Sequence changes in an antibody Fv designed against Helicobacter holo-[acyl-carrier-protein] synthase

The target was Helicobacter holo-[acyl-carrier-protein] synthase: MIEIGIDLVAIARFESFIQKFGEKGLLKFLNPQEITFIKTAQNAAGFWAAKEACSKALKCGISKELGFHDILISKSPKGAPLLTLKDEKMLYFNVSYLSLSISHDSGFAIAAVVANFNN

The starting Fv, numbered sequentially along each chain, was: VH: EVQLVESGGGLVQPGRSLRLSCTASGFTFSDSWMSWVRQAPGKGLEWVAEILSEDIDSHTEYAESVKGRFTISRDDSKSIVYLQMNSLRTEDTALYYCTREPDDDFDLDEPVSFDFDVWGKGTTVTVSS VL: DIQMTQSPSSVSASVGDRVTITCRASQSIYLPPNWYQQKPGKAPKLLIYANNKLESGVPSRFSGSGSGTDFTLTISSLQPEDFASYFCQQHYLYPATFGGGTKVEME

A model of the two together, with the target as the first chain:
Amino acid sequence: MIEIGIDLVAIARFESFIQKFGEKGLLKFLNPQEITFIKTAQNAAGFWAAKEACSKALKCGISKELGFHDILISKSPKGAPLLTLKDEKMLYFNVSYLSLSISHDSGFAIAAVVANFNN
Amino acid sequence: EVQLVESGGGLVQPGRSLRLSCTASGFTFSDSWMSWVRQAPGKGLEWVAEILSEDIDSHTEYAESVKGRFTISRDDSKSIVYLQMNSLRTEDTALYYCTREPDDDFDLDEPVSFDFDVWGKGTTVTVSS
Amino acid sequence: DIQMTQSPSSVSASVGDRVTITCRASQSIYLPPNWYQQKPGKAPKLLIYANNKLESGVPSRFSGSGSGTDFTLTISSLQPEDFASYFCQQHYLYPATFGGGTKVEME
């Protein structure tokens, strides 16, 4: 079974957020390892959209069931963004794998997440 | 009521170790960000270490003056924060406070604060030959 | 690291006086500092967070202001219970840092 989630967000919200709250503010929705990939507000917006899209693919939204820090973003050797969950959440949601794509244009970040579930 | 109670202070010789404990009550401890702040006799306040909530894998940050010597940790089942202090120096002599950051609802468009809203009474560490 | 330079280090004042305490950051901070009050033998107590927001139970005679690098705590009419030490604190960047403190004492 396959499900999809999509999220779109204005990059300017993250320009303001980062200016006001810095790296410690980013810890509210990013893990420390993920912050190492953030060079711009565009990057932060993309990771936000990715986590929101993931929560929509799992049909729960960001909640106590699935928090921002349960969703893990990394990079492949070639620099492509990768998304997974903490091991206990992969089991809880019965997910086999997740695919992520992020795009930016015209002051917006968009992310799509496809979830594939175990039988 | 929200309460923080420190213990484990004492007199120790330089180069020795000491472990401080902070017992928390009256709030959801596993969601909280916790710190140690110290105050040398007659001096100001110095932040020492912070440990984040369990959902961020209890990520830790340290002041440069203690990095590599001190370790902050937490036991969420007991609602306790620890400070393991190794290789103690005379300049570590201080009153050590346990502190909490407030448990604010996060929203991208709402204000976020990083203040210490609850303090314990502190526990005294004296490092002396 | 962001250094917080607080002045004056002490001030002698009388009940009813207006007292102003300044705090300067070594670089711009966009998350304004917090302010704490500490009485002798007691733990610090949060007064003001996010520049101008009063902690619950703090009298309206306390106010904070400022932006960029320069911030102030003002006590509009000093009361007997306000004789204490005051500290500013930033946590915009790690490490969190405090100003050196200002002792407000009876003239």

All structures and outcomes were computed, with each verdict drawn from a predicted model of the interface and none from an experiment.

In round 1, H:D55N was predicted to be neutral, and the starting design remained the template, the best design so far (H: and L: mark the binder's heavy and light chains; target residues have no prefix). In CDR-H2, the aspartate had formed a hydrogen bond to H69. Asparagine lost this bond but still lay against H69 and kept a backbone hydrogen bond to K86, suggesting that the bond to the histidine contributed little.

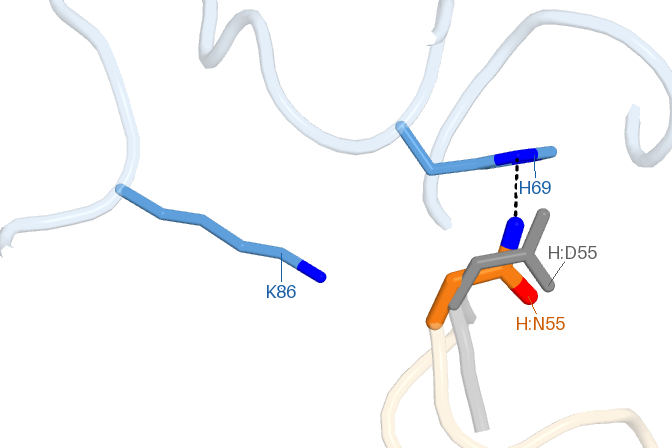
H:D55N beside H69 and K86, with the old side chain in gray, the new one in orange and target residues in blue. Dashes in these pictures mark polar contacts in a single prediction; the description keeps to bonds found in a majority of the models.

Round 2 combined H:F106Y+H:D109T+H:V112P in CDR-H3, a set that was expected to reduce affinity and was discarded. H:F106 had nestled among F17, K28, F29, W48 and F68, whereas tyrosine no longer reached F29 or F68. Threonine gave up the salt bridge from H:D109 to R13. Proline preserved the valine's contacts with F21 and K28, and the adjacent H:P111 came to rest on F21. A hydroxyl in a largely aromatic pocket, the missing charge pair or a stiffer loop could each have been responsible.

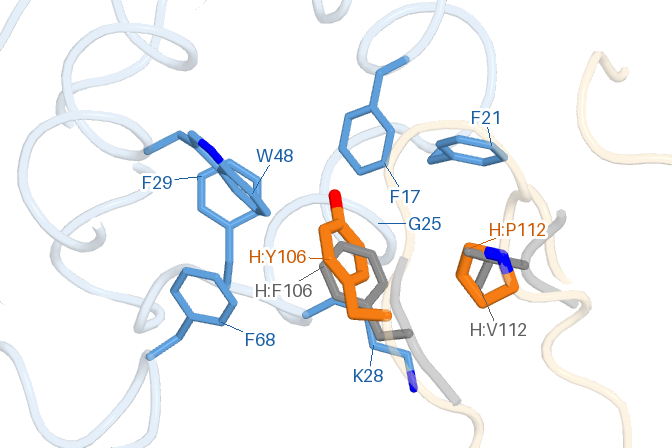
H:F106Y and H:V112P with F17, F21, K28, F29, W48 and F68.

Computed binding went down with H:F114A in round 3, so the template was retained. This CDR-H3 phenylalanine had lain across K24, G25 and K28 on a target helix, while alanine reached only K24. L:Y94 also lost its contact with K24, although H:P111 gained one with F21. A methyl group was probably too small to cover the surface occupied by the ring.

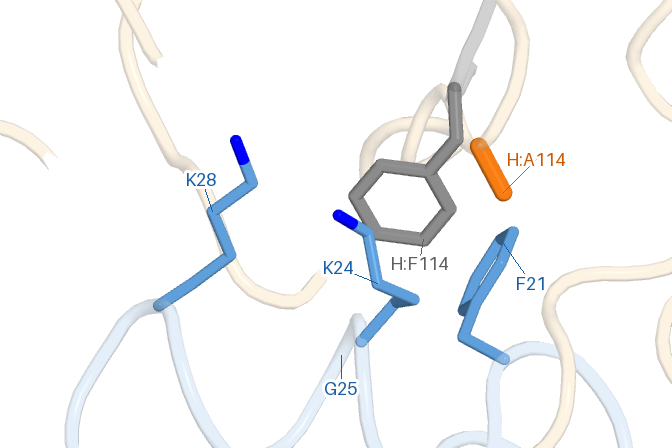
H:F114A with F21, K24, G25 and K28.

The round 4 change, L:L31Q in CDR-L1, left computed binding about the same and was not adopted. Like leucine, glutamine touched F21 and made a main-chain hydrogen bond to the backbone of K20. Such a bond needs no particular side chain, which may explain why a polar residue was tolerated.

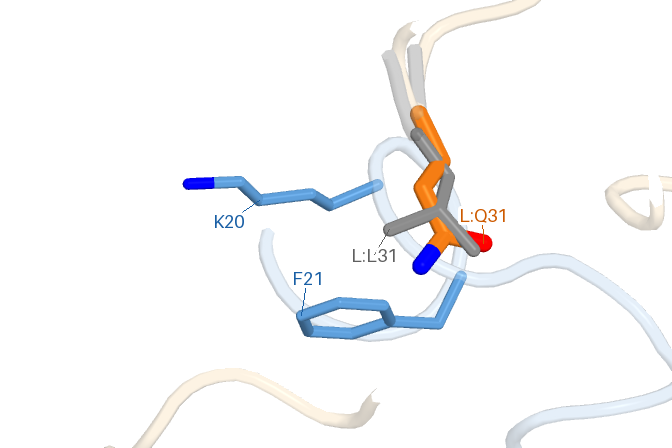
L:L31Q beside K20 and F21.

In round 5, the predicted effect of H:F114Q was negative, and the change was dropped. Glutamine only grazed K28, in place of the ring's packing against K24, G25 and K28. As with alanine, L:Y94 lost K24 and H:P111 met F21; in addition, H:E61 came close to the like-charged E23. A longer but flexible, polar side chain thus appeared to be no substitute for a broad hydrophobic face.

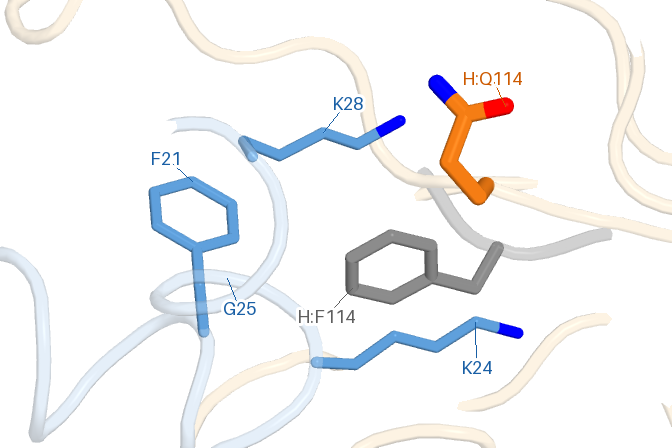
H:F114Q with F21, K24, G25 and K28.

H:D55E, in round 6, was expected to leave affinity essentially unchanged, and the template stayed as it was. Glutamate retained the charge, the packing against H69 and the backbone hydrogen bond to K86, but not the hydrogen bond to H69. This agreed with round 1 in suggesting that the latter bond was dispensable.

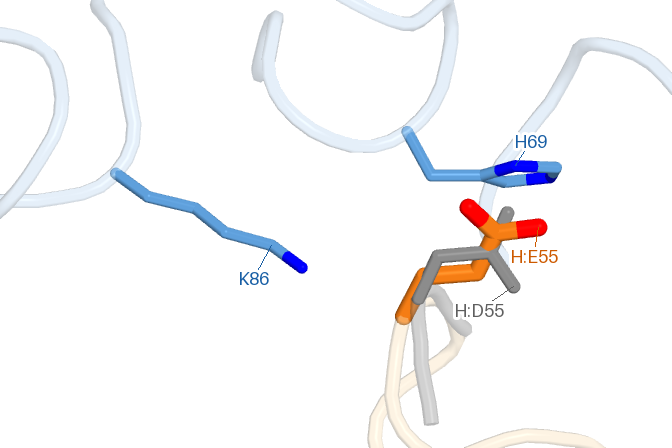
H:D55E beside H69 and K86.

Round 7 introduced H:V112L, which was expected to enhance affinity and became part of the template. Valine at this CDR-H3 position had touched F21 and K28. Leucine kept both and extended to F17, while L:Y92 lost its packing against F21 and G22. The extra carbon probably let the side chain fill more of the hydrophobic space between the target's phenylalanines.

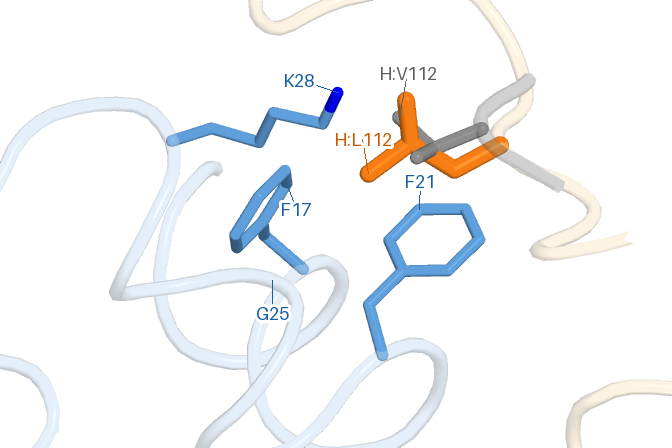
H:V112L with F17, F21, G25 and K28.

The round 8 variant, H:F106L+L:P32Q+L:Y92W, was expected to be a weaker binder than the new template and was set aside. Leucine held the contacts of H:F106 apart from F68. In CDR-L1, glutamine brushed F21, where proline had made no stable contact. In CDR-L3, tyrosine had touched K20 and hydrogen-bonded to the backbone of Q19; tryptophan bonded to the backbone of K20 instead and spread over K20, F21 and G22. This round alone could not show which change was costly.

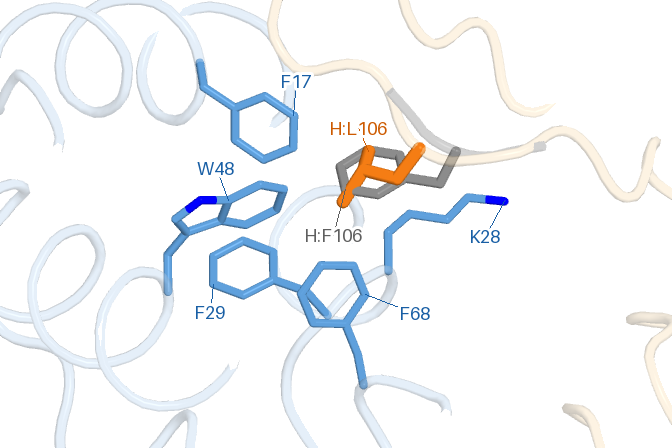
H:F106L with F17, K28, F29, W48 and F68.

Round 9 tested H:F106L alone; it was predicted to be neutral, and phenylalanine was kept. Leucine again packed against F17, K28, F29 and W48 without reaching F68, so the pocket seemed to accept an aliphatic side chain about as readily as an aromatic one. The loss in round 8 therefore probably arose from the light-chain changes, either by themselves or in combination with this one.

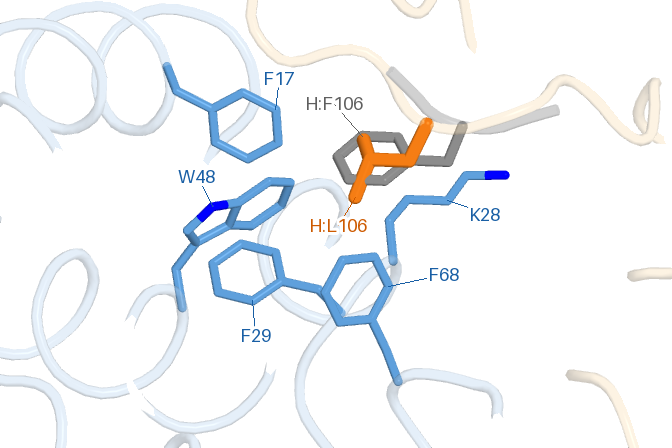
H:F106L among F17, K28, F29, W48 and F68.

In round 10, H:F114Q was made on the template carrying H:L112, and computed binding fell sharply. Here the phenylalanine had contacted F21 and K24, and glutamine held only K24. H:L112 lost F17 and H:D55 no longer lay against H69. New contacts from H:P111 to F21 and from L:Y92 to F21 and G22 evidently did not compensate. The ring may both cover the target and support the nearby leucine, which would account for the larger penalty in this background. The change was rejected.

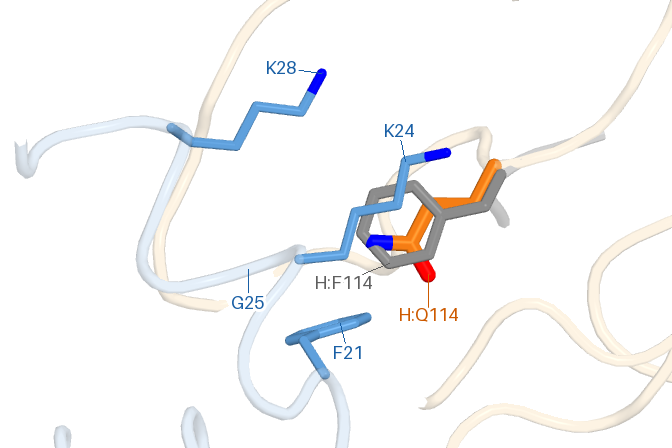
H:F114Q beside F21, K24, G25 and K28.

H:E110P was predicted to be deleterious in round 11 and was not carried forward. The CDR-H3 glutamate had no persistent contact with the target, and proline made only a glancing one with F21. The contacts did not explain the result, though proline may have restricted the loop's backbone unfavorably.

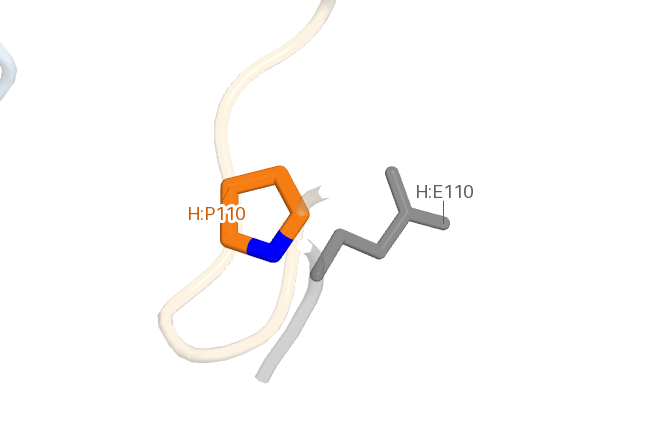
H:E110P, with no target residue near enough to be drawn.

For H:I56Y in round 12, the predicted effect was strongly negative, and isoleucine stayed. This CDR-H2 residue had rested against P32 and H69; tyrosine kept H69 but exchanged P32 for L27. Meanwhile H:D55 lost its hydrogen bonds to H69 and K86, and H:W33 in CDR-H1 lost K28. The bulky ring probably did not fit the space used by isoleucine and disturbed the surrounding contacts, including the backbone bond to K86 that the neutral changes at H:D55 had preserved.

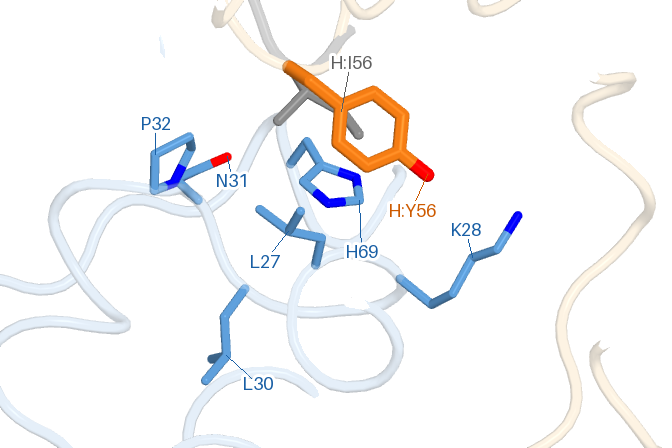
H:I56Y with L27, K28, L30, N31, P32 and H69.

Round 13 repeated H:D55E on the current template, with no appreciable effect on computed binding, and aspartate was retained. Glutamate again gave up the hydrogen bond to H69 while keeping the packing there and the backbone bond to K86. L:Y30 also lost contact with K20, at no evident cost.

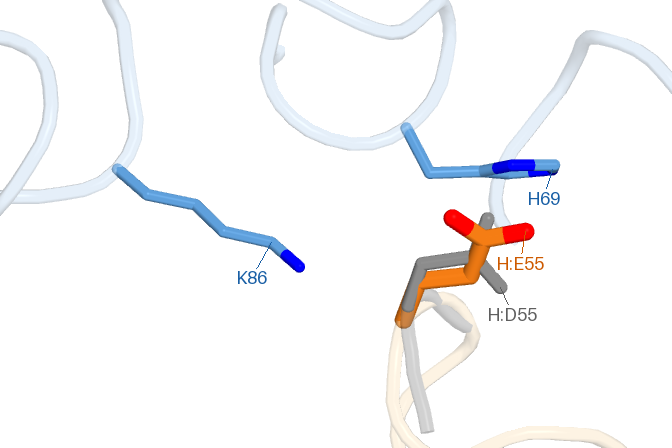
H:D55E with H69 and K86.

In round 14, L:L93R was predicted to be beneficial and entered the template. The CDR-L3 leucine had made no lasting contact with the target, whereas arginine hydrogen-bonded to the backbone of Q19 and K20. These residues lie near the C-terminal end of a helix, where carbonyl groups typically lack helical partners. A long, positively charged hydrogen-bond donor suits such a site, which plausibly explained the gain.

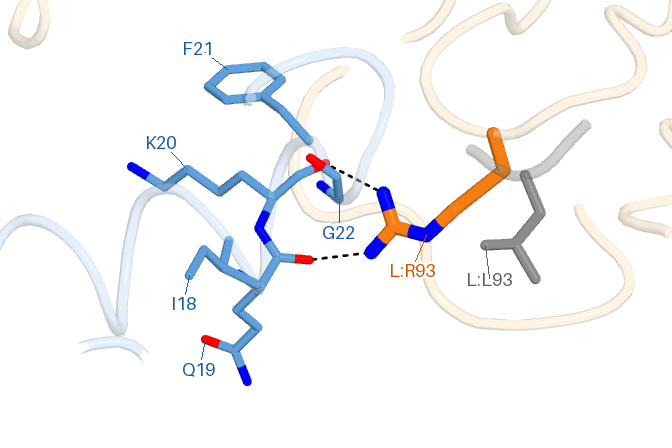
L:L93R with I18, Q19, K20, F21 and G22.

H:L112F, in round 15, was expected to reduce affinity, so leucine remained. Phenylalanine touched F17, F21 and K28, just as leucine had. Elsewhere, H:D57 formed a salt bridge with K86 and H:F114 reached G25, while H:D55 lost its packing against H69. These contacts offered no clear explanation. Together with round 7, the result suggested a preferred size, with valine too short and phenylalanine too bulky or rigid.

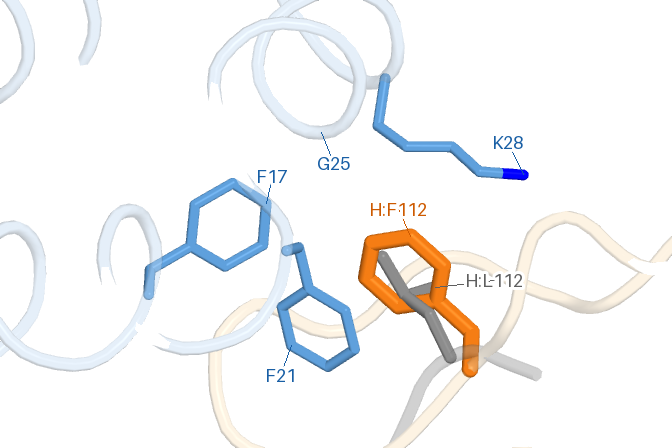
H:L112F with F17, F21, G25 and K28.

With L:P32Q+L:P33L+L:Y92W in round 16, computed binding went up, and the set was adopted. L:Y92 had touched only F21 in this template; tryptophan covered F21 and G22 and hydrogen-bonded to the backbone of Q19 and K20. In CDR-L1, L:Q32 lightly brushed K20 and F21, while L:L33, like the proline before it, made no stable contact. Packing was lost between H:D55 and H69, L:Y30 and Q19, and L:L31 and F21. The tryptophan could not be credited alone, since L:P32Q+L:Y92W had also been part of the unfavorable set in round 8. Replacing both prolines may have let CDR-L1 accommodate the larger ring, but this variant also differed in carrying L:R93 and retaining H:F106.

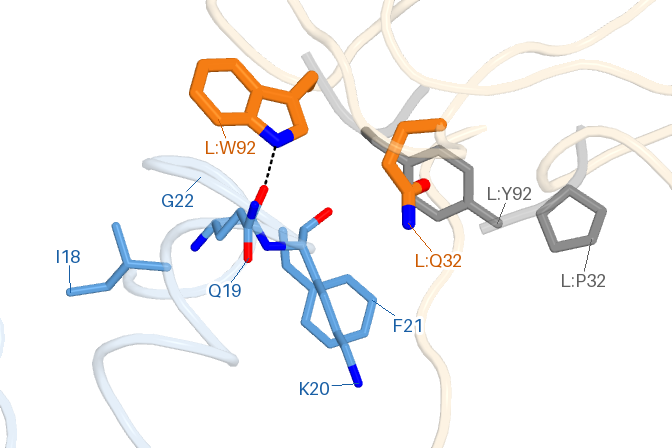
L:Y92W and L:P32Q with I18, Q19, K20, F21 and G22.

The best design overall carried H:V112L+L:P32Q+L:P33L+L:Y92W+L:L93R. Its interface was predicted with confidence, and it was expected to be a much stronger binder than the starting Fv. Its sequence was: VH: EVQLVESGGGLVQPGRSLRLSCTASGFTFSDSWMSWVRQAPGKGLEWVAEILSEDIDSHTEYAESVKGRFTISRDDSKSIVYLQMNSLRTEDTALYYCTREPDDDFDLDEPLSFDFDVWGKGTTVTVSS VL: DIQMTQSPSSVSASVGDRVTITCRASQSIYLQLNWYQQKPGKAPKLLIYANNKLESGVPSRFSGSGSGTDFTLTISSLQPEDFASYFCQQHWRYPATFGGGTKVEME

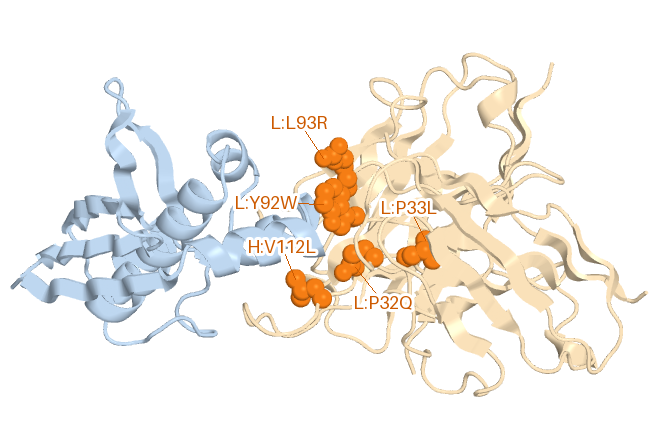
The final complex, with the target in pale blue, the binder in pale orange and side chains that differ from the start as orange spheres.

Taken together, the predictions favored a hydrophobic CDR-H3 laid over the target's F17, F21, F29 and W48 and the adjoining lysines. Phenylalanine or leucine served at H:106, leucine did better than valine or phenylalanine at H:112, and phenylalanine did better than alanine or glutamine at H:114. H:L108 extended this patch to R13 and F14, and H:W33 and H:L52 covered L27. Acidic residues met the target's positive charges, H:E50 and H:E101 pairing with K24 and H:D109 with R13, while L:H91 and L:Y94 also contacted K24. None of these supporting residues was changed in isolation, so their importance was inferred from the models.

Around this core, the predictions favored a compact hydrophobic residue at H:56, against P32 and H69, and hydrogen-bond donors in CDR-L3 facing the backbone of Q19 and K20. L:R93 supplied those bonds when introduced, but in the final model L:W92 made them and the arginine had no steady contact. Conservative changes at H:55 and glutamine at L:31 were tolerated. The predictions argued against a small or polar residue at H:114, aromatic bulk at H:56 or H:112, and proline at H:110.